# Reshaping a nanobody against cofilin

The target is cofilin, an actin-binding protein, from the fungal family Gigasporaceae.

Target sequence: MYKYILYKFSDDKTHFIIDKAVETTASDENDGTNYKKSYEKFYAEITIKKVPYFAVYDFDYEKLGEGHRKKIIFISWIPANADILNKFLSAASKQILVTKLDVSFQIQGIEAKDIVFETVLDKVRKLK

Starting nanobody: QVQLQESGGGLVQAGSSLRLACAATGSTIIFDFMGWYRQAPGKQRGMVAIITADGRTNYADSVKGRFTISRDNAKNTVYLQMNSLKPEDTATYYCHAWNVGIGSENSSDHNYWGQGTQVTVSS

A model of the two together, with the target as the first chain:
């Protein structure tokens, strides 16, 4: 149903809210060329955020010799220049939220290069 | 039902110390976060100190070095030791406890507030 969901803190910083939920499209599911293109739309959106965000992303990839695979991944975007309280709350909440969302695979981004498609792909392909 | 009960507020002279306590009753759950917020007349409620279940802390700049937050998970209680009090610390101090969850922008299902205790610091 959804390709990805973005979460951020409420304005009073007492809980997370769904900021955006993006539905899967037919082009998201076509072939390996589209997998990277779809991810890069998400990547461009999240990496411009000035405050911490969390995302659950339905990641499509090709596994050599086995074909198409999907993995639900948790991405934390905690930019280095976010305010100190926001970074503290986000870091302290990350593992708790991962557990509540039942997503075992997580990647943290402090800067954009930490979560480029190729980095995520390499980490996902190392899963057995 | 969870209730937060503050104690330890009062009127003191500048330079004095106070210790606030806040006990959570009606639950044995250890909260992910407990903390202290304060609100002076005409101002917005602001964070003073927050402590996690495993003891990590964060303080407002205006209180660093003077205030210390601590908690006793067995008693489900959070404390605020306030040293070197200044008139600018005068406010109603509120206890806050919450668990990480997902809700709407206006949801209060994931957090609890005390009724507040007055701290007044005279010059």
């Amino acid at each position: 149903m959804y390709k990805y969901i973005l979460y951020k803190f409420s304005d009073d910083k007492t809980h997370f809210i769904i900021d955006k939920a993006v539905e899967t499209t037919a082009s998201d599911e076509n072939d390996g060329t589209n997998y990277k293109k779809s991810y890069e739309k998400f990547y461009a959106e999240i990496t411009i955020k000035k405050v911490p965000y969390f995302a659950v992303y339905d990641f499509d990839y090709e596994k050599l010799g086995e074909g198409h695979r999907k993995k639900i991944i948790f991405i934390s975007w905690i930019p280095a220049n976010a305010d100190i309280l926001n970074k503290f709350l986000s870091a302290a909440s990350k593992q708790i939220l991962v557990t509540k969302l039942d997503v075992s695979f997580q990647i943290q981004g402090i800067e954009a290069k930490d979560i480029v498609f190729e980095t995520v792909l390499d980490k996902v392909r190392k899963l057995k | 039902q969870v209730q937060l009960q503050e104690s330890g507020g009062g009127l003191v002279q500048a330079g004095s110390s106070l210790r606030l306590a806040c006990a959570a009753t009606g639950s044995t759950i250890i909260f992910d976060f407990m903390g202290w917020y304060r609100q002076a007349p005409g101002k917005q409620r602001g964070m003073v100190a927050i402590i996690t279940a495993d003891g990590r802390t964060n303080y407002a700049d205006s209180v660093k070095g003077r205030f210390t937050i601590s908690r006793d998970n067995a008693k489900n209680t959070v404390y605020l030791q306030m040293n070197s009090l200044k008139p600018e610390d005068t406010a109603t101090y509120y206890c806050h406890a919450w668990n990480v969850g997902i809700g709407s922008e206006n949801s209060s299902d994931h957090n609890y507030w005390g009724q507040g205790t007055q701290v007044t610091v005279s010059s």

The site has two parts. A largely hydrophobic helical surface runs from cofilin's Ile84 to Leu101, and beside it a loop containing Thr14 and His15 leads into a strand at Phe16. Residues are numbered sequentially along each chain, without an antibody numbering scheme. All structures and binding outcomes here come from computation, not measurement.

## G101V

Replacing Gly101 in CDR3 with valine is predicted to strengthen binding, making this candidate the running best. Both residues form a backbone hydrogen bond with cofilin's Phe16, so the contacts do not explain the gain. Valine may stiffen the loop in a suitable shape.

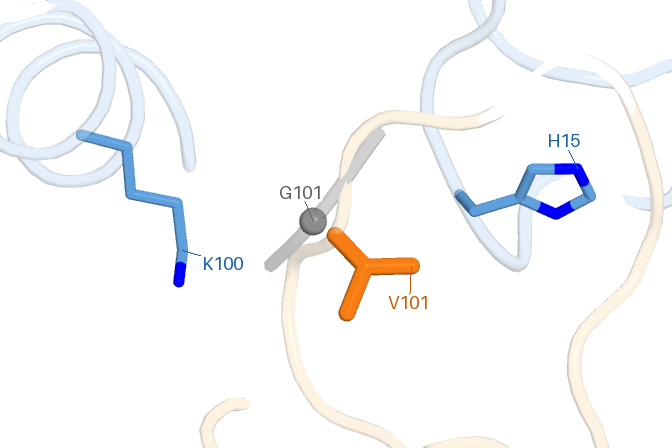
G101V near cofilin's His15 and Lys100, with the old residue gray, the new one orange and the target blue. Dashes in these pictures mark polar contacts in a single prediction; the description keeps to bonds found in a majority of the models.

## D32N, V101T and I102T

Together, D32N, V101T and I102T are predicted to weaken binding and are dropped. Binder Ile102 lies against cofilin's Tyr7, Leu97 and Leu101, whereas the smaller, more polar threonine meets Ile96 and Lys100 instead. In CDR1, Asn32 retains little of aspartate's contact with target Ile96. Binder Thr101 adds a backbone hydrogen bond to target Thr14, but the lost packing may outweigh it.

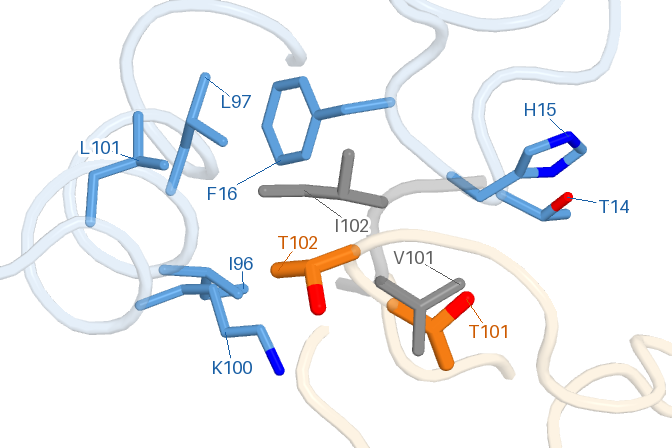
I102T and V101T among cofilin's Thr14, Phe16, Ile96, Leu97, Lys100 and Leu101.

## G103A, S104D and N111S

The candidate with G103A, S104D and N111S outperforms the running best in silico, and all three CDR3 replacements stay. Ala103 preserves the backbone bond to target Phe16, and Ser111 still touches target Thr14. Where Ser104 only grazed cofilin's Ile17, Asp104 bonds through its backbone to cofilin's His15. Binder His110 also gains hydrogen bonds to target Thr14 and His15. This polar network may explain the gain, though the candidate cannot apportion credit.

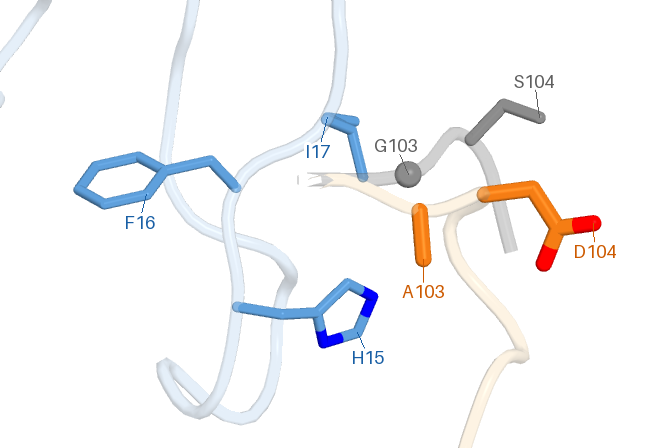
G103A and S104D beside cofilin's His15, Phe16 and Ile17.

## A103V, E105A and S111T

Combining A103V, E105A and S111T is predicted to impair binding, so the running best stands. In the binder, Val103 loses the backbone bond to target Phe16, Ala105 gives up glutamate's contacts with target Ser10 and Asp11, and Thr111 hardly reaches target Thr14. Hydrogen bonds from binder Asp104 and His110 also disappear, suggesting that this stretch of CDR3 loosens.

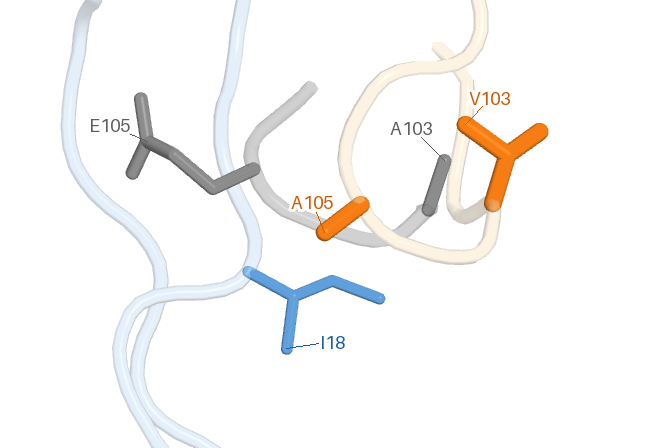
E105A and A103V with cofilin's Ile18, the old binder overlaid on the new pose.

## D54A

D54A, in CDR2, is predicted to improve binding and joins the running best. Neither residue makes lasting contact with cofilin, so the benefit of removing this negative charge remains unexplained.

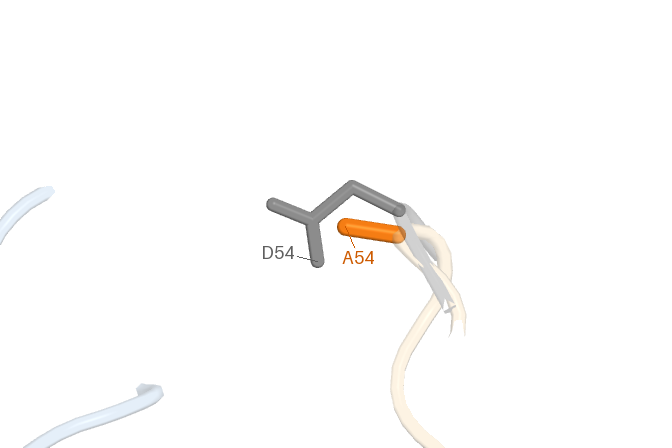
D54A, with no target residue near enough to draw.

## F33L

F33L is predicted to diminish binding sharply and is discarded. In CDR1, Phe33 rests against Leu89 and Ala92 of the target helix, which leucine only brushes. Hydrophobicity alone appears insufficient: the ring's reach and flat shape probably matter.

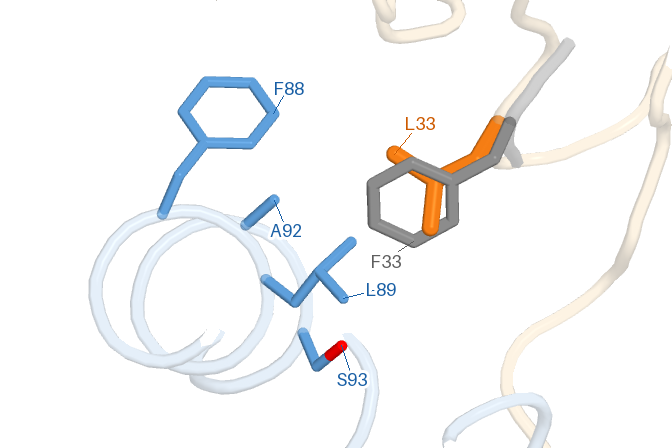
F33L facing cofilin's Phe88, Leu89, Ala92 and Ser93.

## I102Y

With I102Y, the nanobody is predicted to bind far worse, so isoleucine stays. Tyrosine keeps contact with target Leu101 but trades Tyr7 and Leu97 for Lys100, and the pose shifts. Although binder Asp32 gains a salt bridge to target Lys100, CDR3 loses backbone bonds to target His15 and Phe16. The ring may be too bulky for the space isoleucine fills.

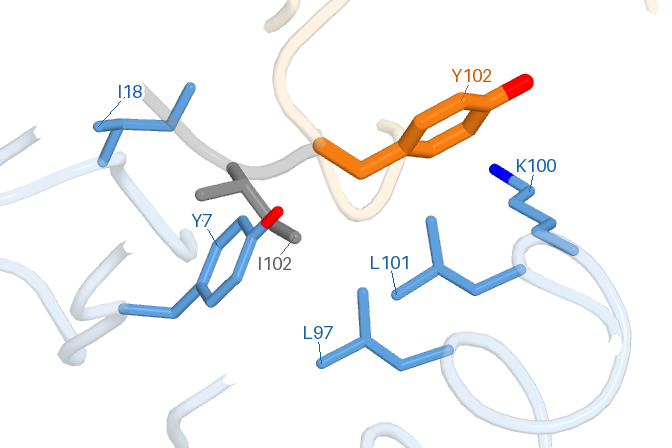
I102Y among cofilin's Tyr7, Ile18, Leu97, Lys100 and Leu101, the old binder overlaid on the new pose.

## V101S

V101S greatly underperforms in silico and is set aside. Serine retains the backbone bond to target Phe16 but lacks the contact with target His15 that valine makes in the running best. Binder Glu105 also lets go of target Ser10 and Asp11. Like glycine, serine may lack the branched, nonpolar bulk to steady the loop.

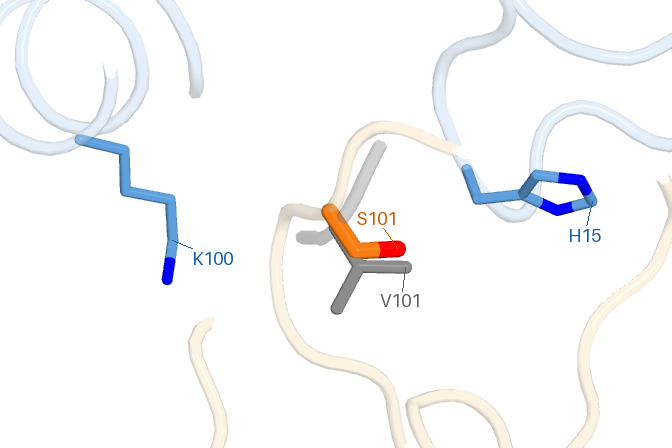
V101S near cofilin's His15 and Lys100.

## F33W, V101I and A103R

The combination of F33W, V101I and A103R is predicted to weaken binding severely and is not kept. No reliable pose emerges, so the new contacts are unknown. Each replacement enlarges a residue that meets cofilin's helix or strand, making crowding plausible, but none can be singled out.

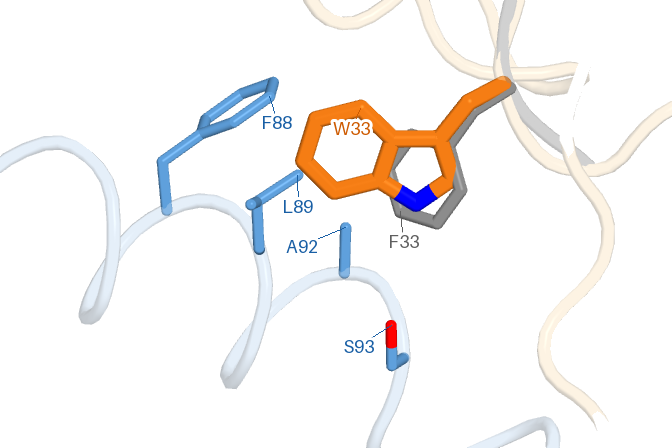
F33W with cofilin's Phe88, Leu89, Ala92 and Ser93, the variant overlaid on the earlier design's pose.

## V100D

V100D is predicted to impair binding greatly, and valine remains. In CDR3, Val100 links the two parts of the site, touching target Phe16, Ser93 and Ile96. With aspartate, the nanobody adopts another pose, in which this residue meets target Ile84. The cost of burying a charge among mostly nonpolar groups is a likely cause.

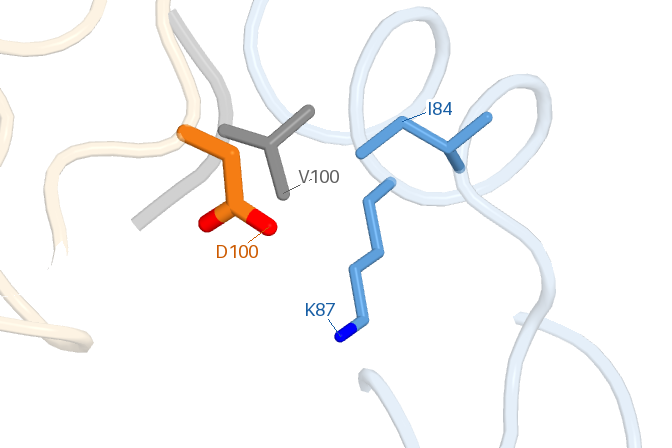
V100D near cofilin's Ile84 and Lys87, the old binder overlaid on the new pose.

## D32E

The D32E candidate is predicted to bind much worse and is rejected. Binder Asp32 leans on target Ile96, while glutamate finds no stable partner. Binder Ile102 also loses target Tyr7 and Leu101. Since the charge is unchanged, the extra length is probably responsible.

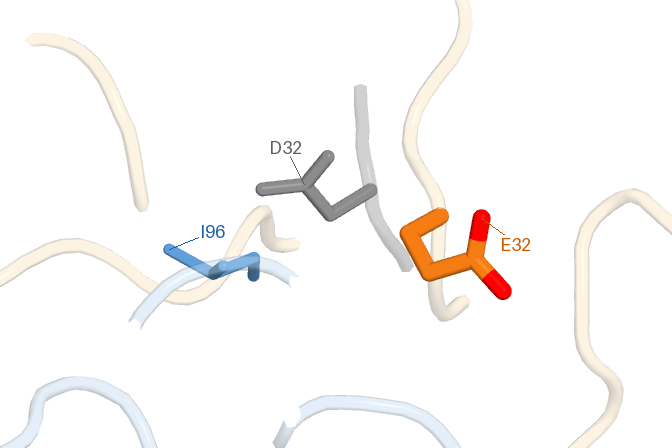
D32E beside cofilin's Ile96.

## H110N

H110N underperforms the running best in silico, so histidine is retained. This CDR3 residue both nestles against and hydrogen-bonds to target Thr14 and His15, whereas asparagine bonds only to the Thr14 backbone. The ring seems better able to supply surface and polarity together.

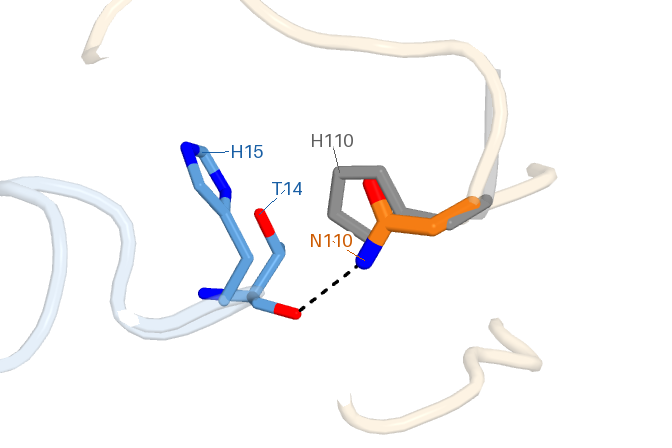
H110N beside cofilin's Thr14 and His15.

## T52I

T52I, in CDR2, is predicted to diminish binding and is not adopted. Threonine only skims target Phe88 and Ala92, while isoleucine sits against both. The contacts do not explain the loss, a reminder that added packing need not help.

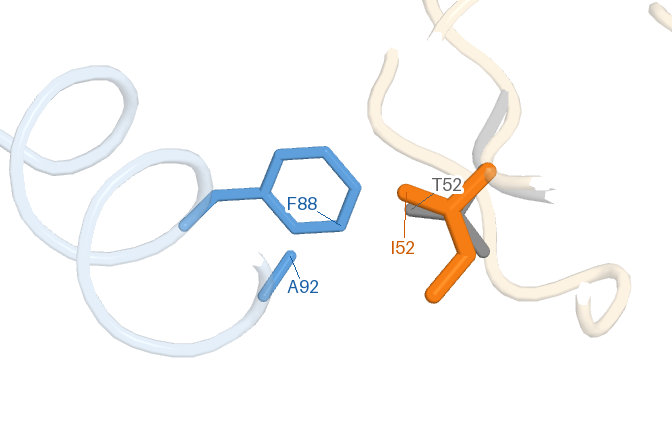
T52I facing cofilin's Phe88 and Ala92.

## S111N

Restoring the starting residue through S111N is predicted to weaken binding, so serine stays. Either residue touches target Thr14, but with asparagine, binder Glu105 loses its hold on target Ser10 and Asp11, despite packing gains elsewhere. This reversal isolates position 111 and suggests that serine contributed to the earlier triple replacement's gain.

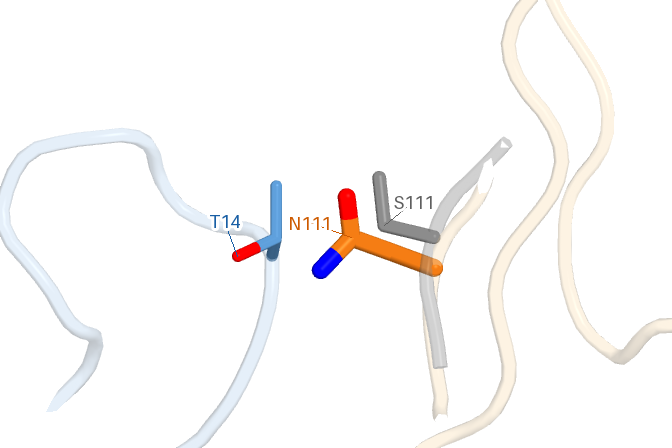
S111N next to cofilin's Thr14.

## I50Y

I50Y is predicted to impair binding substantially and is left out. In CDR2, Ile50 contacts target Phe88, and tyrosine extends to Leu85 and Leu89 as well. However, binder His110 loses its hydrogen bond to target Thr14. Extra bulk against the helix may disturb the fit at the neighboring loop.

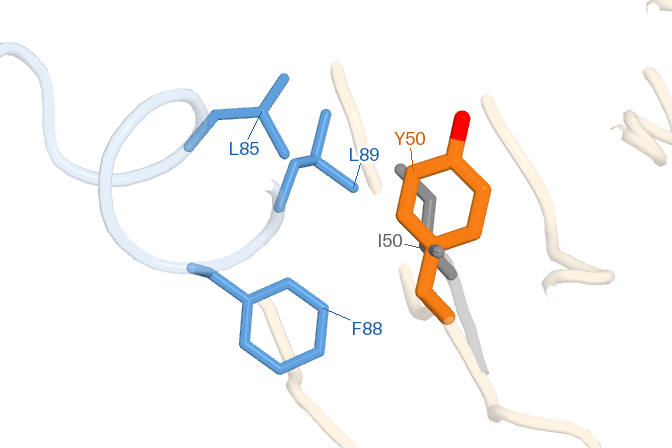
I50Y against cofilin's Leu85, Phe88 and Leu89.

## D54A, G101V, G103A, S104D and N111S together

The best design carries these five replacements and is predicted to bind far better than the starting nanobody, with a confidently modelled interface.

Final sequence: QVQLQESGGGLVQAGSSLRLACAATGSTIIFDFMGWYRQAPGKQRGMVAIITAAGRTNYADSVKGRFTISRDNAKNTVYLQMNSLKPEDTATYYCHAWNVVIADENSSDHSYWGQGTQVTVSS

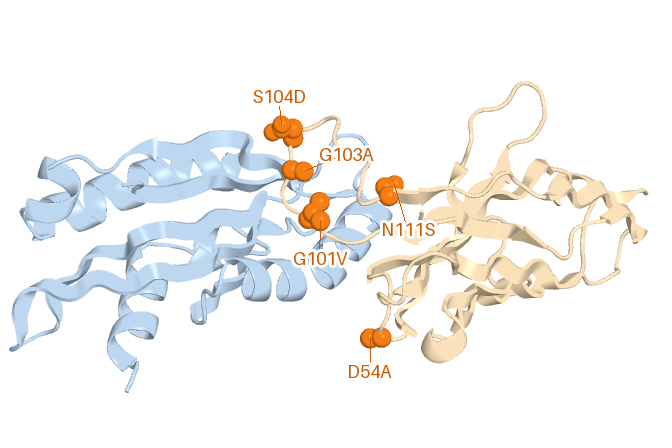
The final complex, with cofilin pale blue, the nanobody pale orange and the changed side chains as orange spheres.

The predictions favor a binder whose CDR3 backbone pairs with cofilin's Phe16 through positions 101 and 103, supported by branched hydrophobic side chains at Val100, Val101 and Ile102. Against the target's Thr14 and His15, they favor histidine at binder position 110 and a small serine at 111. Binder Ala103, Asp104 and Glu105 belong to the preferred arrangement, although they are only tested in groups.

Against the target helix, the preferred binder residues are aromatic Phe33, short Asp32 and moderately sized Ile50 and Thr52, with alanine at the noncontacting position 54. The predictions argue against a negative charge at binder position 100, glycine or serine at 101, leucine at 33, and larger side chains at 32, 50, 52 or 102. Above all, they favor hydrophobic contact that leaves the hydrogen bonds to cofilin's loop and strand intact.